Interviewer: The target is a phage transcription repressor from Lactococcus.

Target sequence: MDTQEHRAIIAANIKKYLQMSGIKQKDFASKIGIVPSTLSDYLNMRITPSQGVIQKMADILGVEKSDIDTTYKNKLSLNLDRLIDEALFYKKEIIEEKDREFFKKTLDAYFHSKNKN

Starting minibinder: SLKMEIAELARREKDPKIFFERLSKLLERNGYKAMASIVMFTYDIILAEFGSVDREAIRIVSEQAIKFVN

This is the structural model for those sequences.
Amino acid sequence: MDTQEHRAIIAANIKKYLQMSGIKQKDFASKIGIVPSTLSDYLNMRITPSQGVIQKMADILGVEKSDIDTTYKNKLSLNLDRLIDEALFYKKEIIEEKDREFFKKTLDAYFHSKNKN
Amino acid sequence: SLKMEIAELARREKDPKIFFERLSKLLERNGYKAMASIVMFTYDIILAEFGSVDREAIRIVSEQAIKFVN
Repeated sequence: MDTQEHRAIIAANIKKYLQMSGIKQKDFASKIGIVPSTLSDYLNMRITPSQGVIQKMADILGVEKSDIDTTYKNKLSLNLDRLIDEALFYKKEIIEEKDREFFKKTLDAYFHSKNKN
Repeated sequence: SLKMEIAELARREKDPKIFFERLSKLLERNGYKAMASIVMFTYDIILAEFGSVDREAIRIVSEQAIKFVN
């Protein structure tokens, strides 16, 4: 895995869990103890966060470091219902059953396409 | 129709990031705000799990979006 792929994984997980938490990006930077431009650099894959910064992010977001840096994690199934509920609740969007089904069917189809079976 | 616009976007747009962004905007403009947000969230999840978003994601997301819009 090259450096840019590794940065992309970390950035995408930060975005995912930040969205799920509802914490504003500026407030997240403040809680970590970094300036907003440094957080922007992580999110735009310009730099890689240190292990200490990743630990602070994980603590603030209520997840593990391996949830942010998943390079050692197996391709595990996600709890899609929990993820969509948490992500969209803080955006105050109305989630209908059809929206939940759209999310689950779309991800299931994509994950299946990456499975050789 | 919206279904036709989605299909045309999927045919025309070969960059997955641009496709997801444009599909999200198209859905939002047509009153599908939750689906629009889900499209961008789906992009982030695929990127997190696989390190990149390939063109297969365009096909699958467009097919599913067409099924779920009116």

Designer: Every structure and binding outcome here is a computational prediction, and none comes from an assay.

Interviewer: The first step is Ala57Trp, in the binder's helix 4, where the alanine rests against target Tyr110. What happens?

Designer: The variant is predicted to bind far worse, and no reliable complex emerges. There is probably too little room beside Tyr110 for an indole ring. The starting design remains the reference, the best so far, on which each step is built.

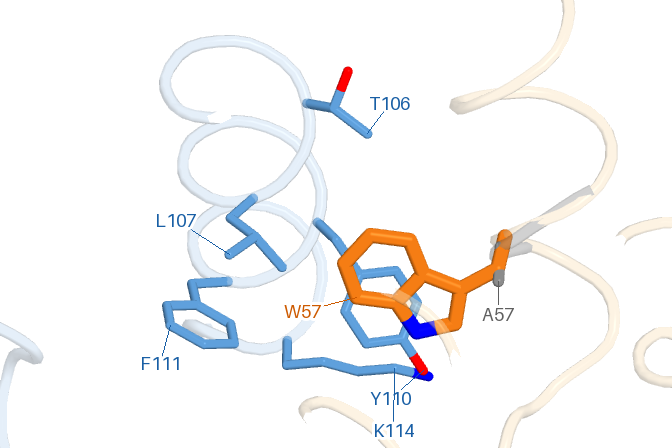
Ala57Trp laid onto the reference pose, with the old side chain gray, the new one orange and target residues, including Tyr110 and Phe111, blue. These views use one predicted model apiece and draw its polar contacts as dashes; only those that persist from model to model count as bonds in the text.

Interviewer: What about Ala57Val, a smaller substitution facing the same tyrosine?

Designer: The predicted effect is again strongly negative, with no dependable placement. Valine branches close to the backbone and suits helices less well than alanine, so it may both crowd the site and strain the helix.

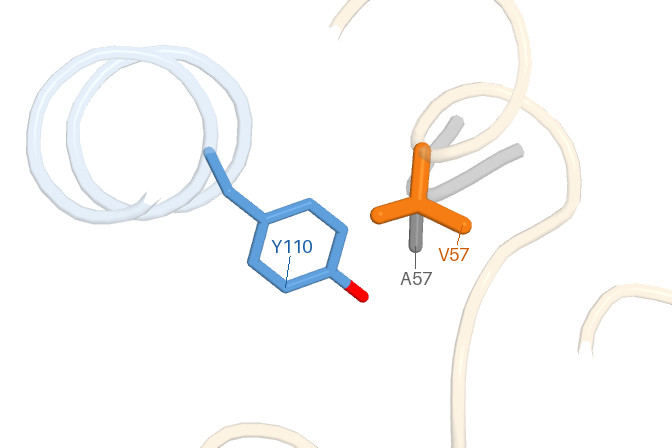
Ala57Val beside target Tyr110.

Interviewer: Binder Ile46, in helix 3, also touches target Tyr110. How does Ile46Thr fare?

Designer: Predicted affinity is lower. Threonine still reaches Tyr110, and binder Asp54 gains a backbone hydrogen bond to that residue. However, binder Ile38 loses target Ile84 and Leu88, and binder Phe41 loses target Leu83. A smaller, polar side chain may seat helix 3 less well.

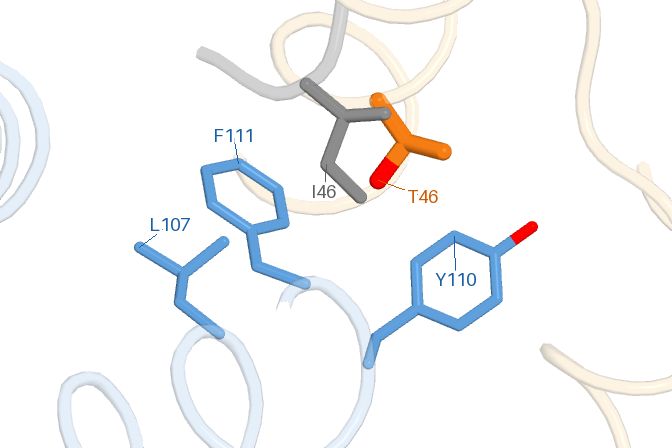
Ile46Thr with target Leu107, Tyr110 and Phe111.

Interviewer: And Glu56Asp, shortening a helix 4 side chain that lies against target Tyr110?

Designer: Predicted affinity is essentially unchanged, and the reference keeps glutamate. Aspartate trades the tyrosine contact for a salt bridge to target Lys114, plausibly an even exchange.

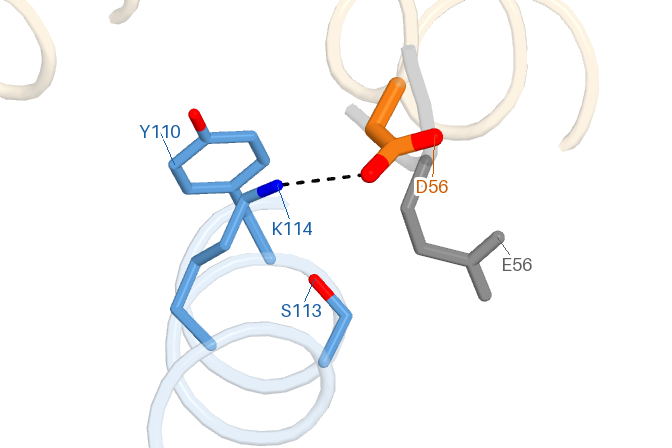
Glu56Asp with target Tyr110, Ser113 and Lys114.

Interviewer: Next is Met35Gln+Ser37Val in helix 3. The methionine contacts target Phe102, and the serine hydrogen-bonds to target Glu93.

Designer: The pair is computed to be unfavorable. Gln35 keeps Phe102 and adds a hydrogen bond to target Asp99, while Val37 touches target Lys91 but loses the Glu93 bond. Binder Ile38 also parts from target Leu88. The missing hydroxyl may matter, but this step cannot separate the substitutions.

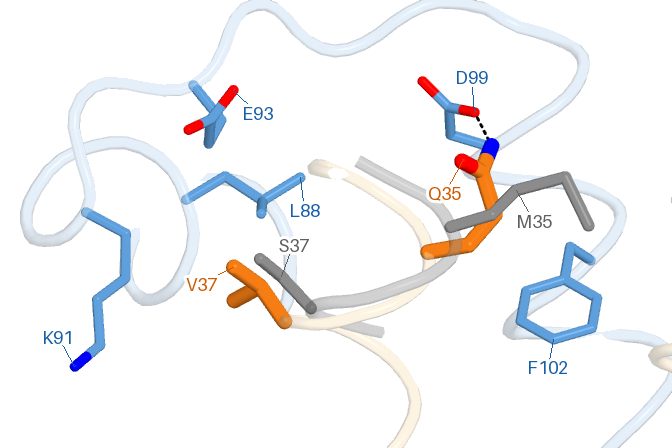
Met35Gln+Ser37Val with target Lys91, Glu93, Asp99 and Phe102.

Interviewer: What of Ile38Met+Phe50His, also in helix 3? The isoleucine meets target Ile84, Leu88, Asp99, Phe102 and Phe103, and the phenylalanine meets target Tyr110, Phe111 and Lys114.

Designer: That design is predicted to bind worse. Met38 retains only Phe102 and Phe103, and His50 loses Lys114. Thinner nonpolar packing at both ends of the interface is a likely cause, though either substitution could dominate.

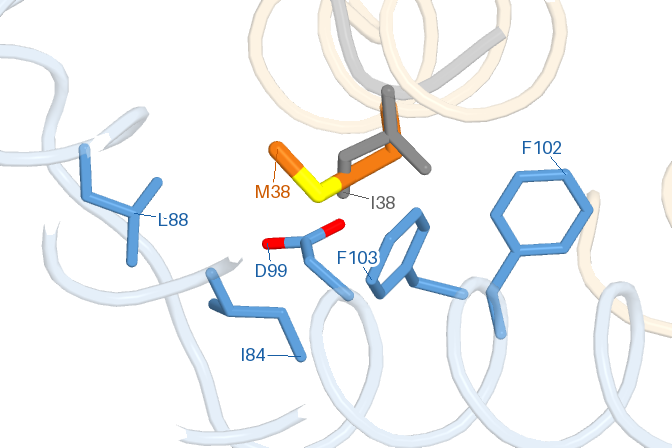
Ile38Met among target Ile84, Leu88, Asp99, Phe102 and Phe103.

Interviewer: Then Phe41Ser, in the middle of helix 3, where the ring touches target Lys16, Leu83, Ala87 and Phe103?

Designer: Predicted affinity is much higher, and this variant becomes the reference. Serine keeps the Phe103 contact and hydrogen-bonds to target Lys91. Binder Glu49 now reaches target Leu83 and Phe111, although binder Ile38 and Thr42 lose some packing. The ring may have been too bulky for the helix to settle, whereas a small hydroxyl suits the nearby lysine. Touching more residues need not mean fitting better.

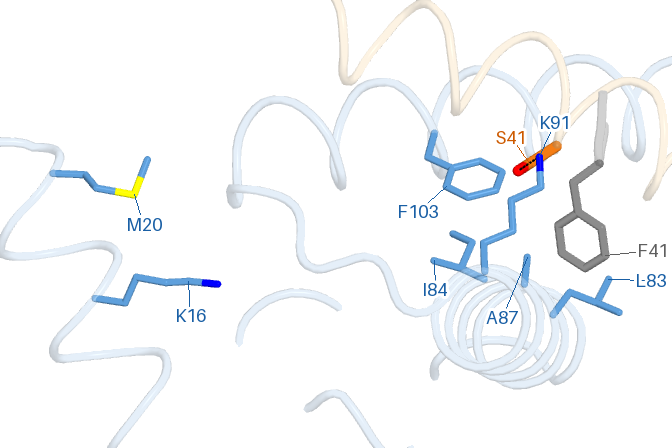
Phe41Ser with target Lys16, Leu83, Ala87, Lys91 and Phe103.

Interviewer: With Ser41 carried forward, what does Thr42Ile+Gln64Ile do? Thr42 in helix 3 only grazes target Phe103, Thr106 and Leu107, while Gln64 in helix 4 contacts target Phe102 and Thr106.

Designer: The predicted effect is positive, and both substitutions join the reference. Ile42 sits against target Phe102, Phe103, Thr106 and Leu107, and Ile64 adds target Lys105. Binder Ser37 also gains a hydrogen bond to target Lys91, and binder Ile38 recovers target Leu88. The isoleucines probably match this largely nonpolar face better, but the credit belongs to the pair.

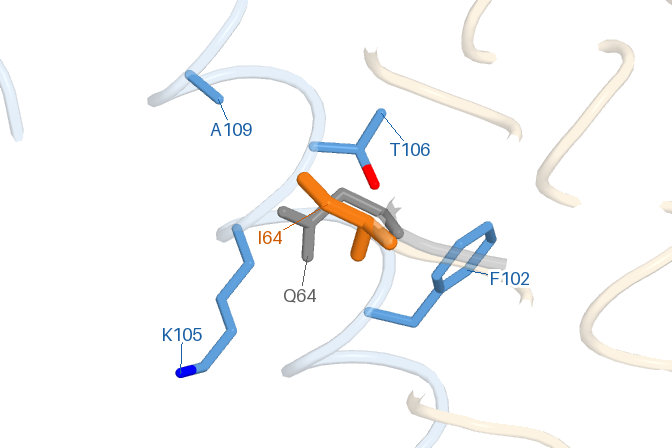
Gln64Ile with target Phe102, Lys105, Thr106 and Ala109.

Interviewer: Binder Ser41 bonds to target Lys91 and touches target Phe103. What happens with Ser41Asp?

Designer: It is computed to be highly unfavorable, and the binder cannot be placed with confidence. Although aspartate could in principle pair with the lysine, burying its charge near Phe103 probably costs too much.

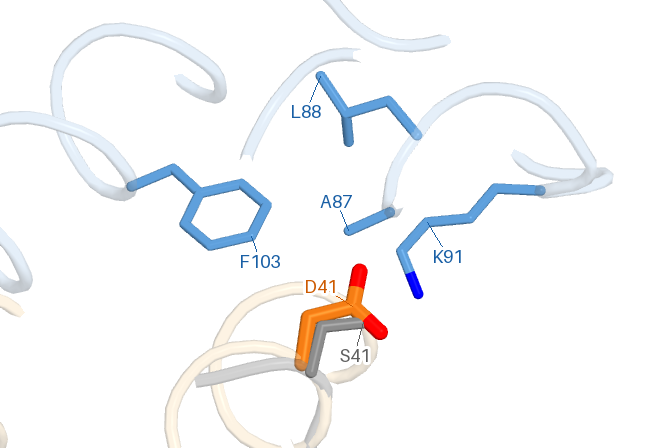
Ser41Asp laid onto the reference pose, with target Ala87, Leu88, Lys91 and Phe103.

Interviewer: How about Met35Leu, where helix 3 leans on target Phe102?

Designer: Predicted affinity is far lower, with no trustworthy complex to explain why. Perhaps the site needs a flexible chain without leucine's early branch, since the Gln35 variant at least kept its contact with Phe102.

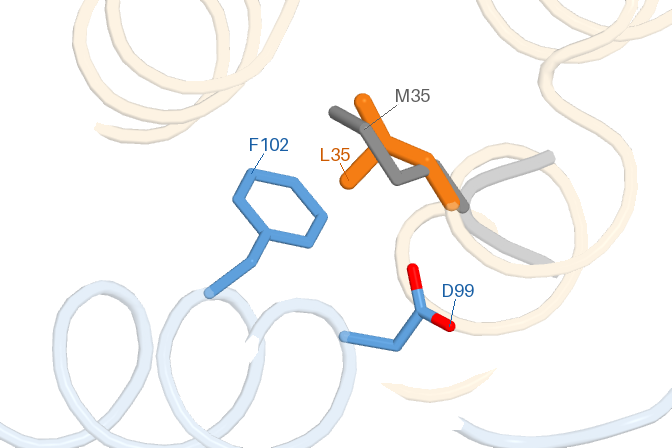
Met35Leu laid onto the reference pose, beside target Asp99 and Phe102.

Interviewer: Next comes Asp54Tyr+Phe68His. Asp54, in a binder loop, touches and hydrogen-bonds to target Tyr110 and forms a salt bridge with target Lys114. Phe68, in helix 4, lies against target Glu101, Phe102 and Lys105.

Designer: Together they have a strongly negative predicted effect, and the binding arrangement becomes uncertain. Losing the loop's charge, making the ring at 68 more polar, or both could be responsible.

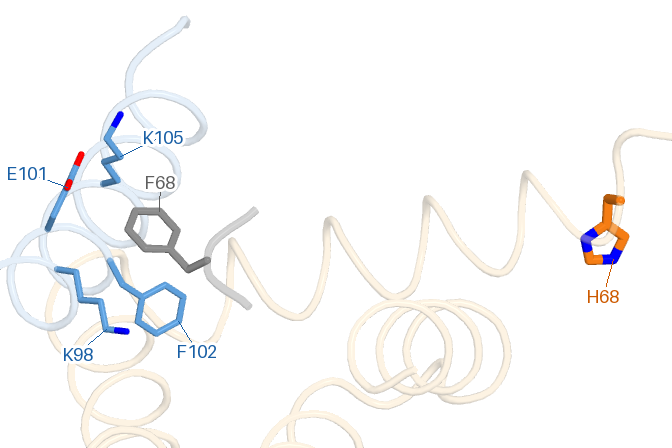
Phe68His laid onto the reference pose, with target Lys98, Glu101, Phe102 and Lys105.

Interviewer: What does Ser37Val do alone? That binder serine now hydrogen-bonds to target Lys91 and Glu93.

Designer: The design is predicted to bind worse. Valine touches both residues but bonds to neither, and binder Ser41 loses its own bond to Lys91. This suggests that the hydroxyl supports a small polar network along the target's loop.

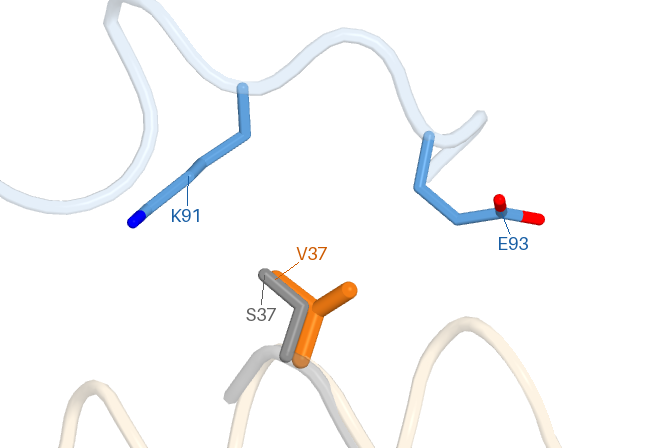
Ser37Val with target Lys91 and Glu93.

Interviewer: And Ala57Leu+Ile60Leu in helix 4? Both original residues contact target Tyr110, and the isoleucine also meets target Ala109.

Designer: This pair is computed to be unfavorable. The leucines keep the same partners, and only binder Ile38's contact with target Leu88 disappears, so the contacts explain little. The result fits a preference for alanine at 57, though Leu60 may contribute. Since a complex is still modelled with leucine, size alone probably does not explain the earlier valine result.

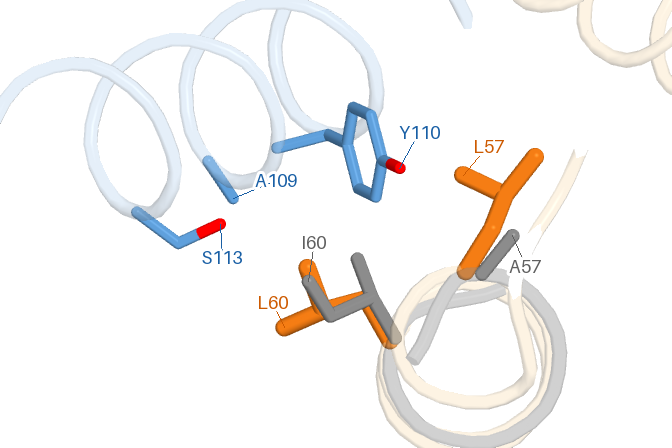
Ala57Leu+Ile60Leu with the reference binder laid onto the new pose, near target Ala109, Tyr110 and Ser113.

Interviewer: Binder Ile64 touches target Phe102, Lys105 and Thr106. What follows from Ile64Val?

Designer: The predicted effect is about neutral, so the reference keeps isoleucine. Valine retains only Phe102, suggesting that reaching Lys105 and Thr106 from here adds little.

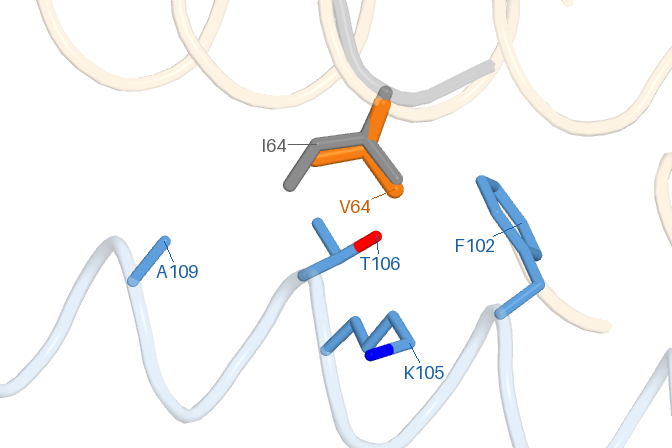
Ile64Val with target Phe102, Lys105 and Thr106.

Interviewer: What about Glu56Trp, where the binder's glutamate rests on target Tyr110?

Designer: It is predicted to bind much worse. Tryptophan keeps Tyr110 and adds target Ser113, but binder Ala34, Ser37 and Glu49 lose their packing against target Asp99, Lys91 and Phe111, respectively. The large ring may shift the whole binder, gaining a local contact at the expense of distant ones.

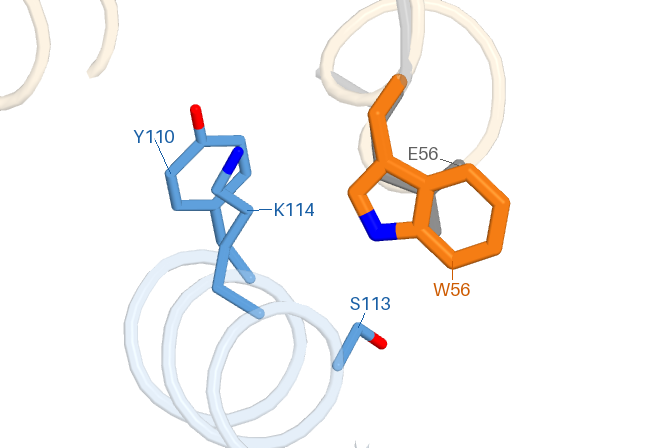
Glu56Trp with the reference binder laid onto the new pose, near target Tyr110, Ser113 and Lys114.

Interviewer: And Ala34Asn, at a helix 3 alanine that touches target Asp99?

Designer: Predicted affinity is lower. Asparagine hydrogen-bonds to Asp99 and reaches target Ile95, but binder Ser37 and Ile38 lose packing against target Lys91 and Leu88, respectively. The new bond probably fails to repay the disturbance to its neighbors.

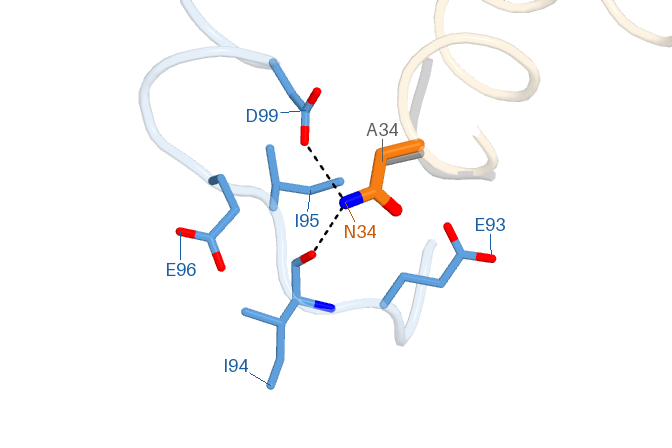
Ala34Asn with target Glu93, Ile95 and Asp99.

Interviewer: Which design comes out best overall?

Designer: The reference carrying Phe41Ser+Thr42Ile+Gln64Ile. It is predicted to bind far better than the start, with a confidently modelled interface.

Final sequence: SLKMEIAELARREKDPKIFFERLSKLLERNGYKAMASIVMSIYDIILAEFGSVDREAIRIVSEIAIKFVN

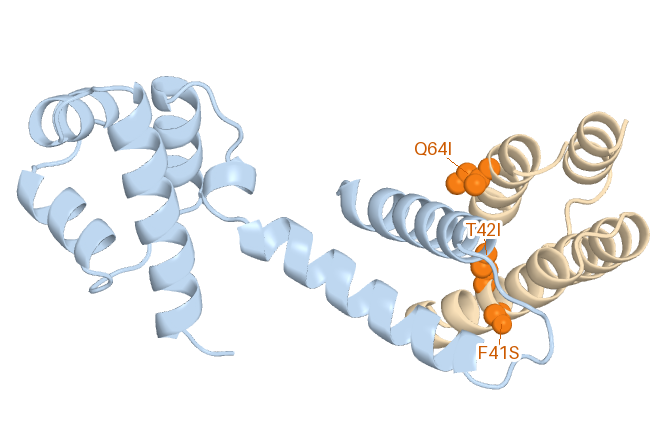
The final complex, with the target pale blue, the binder pale orange and the side chains changed by Phe41Ser+Thr42Ile+Gln64Ile as orange spheres.

Interviewer: So what does this target want from a binder?

Designer: The predictions favor a nonpolar face on helices 3 and 4, covering the target helix from Phe102 to Phe111. Binder Met35, Ile38, Ile42, Phe68 and isoleucine or valine at 64 gather around target Phe102 and Phe103. Binder Ile46, Phe50, Ile60 and a small Ala57 surround target Tyr110, with Asp54 pairing with target Lys114 and either acidic residue serving at 56. The preferences at 38, 42, 50, 54, 60 and 68 are less certain, because they rest on paired substitutions.

Near target Lys91 and Glu93, the predictions favor small, neutral hydrogen-bonding side chains, namely serines at binder positions 37 and 41. They disfavor phenylalanine or aspartate at 41, valine at 37, leucine at 35, threonine at 46, tryptophan at 56 and the larger replacements tried for the alanines at 34 and 57.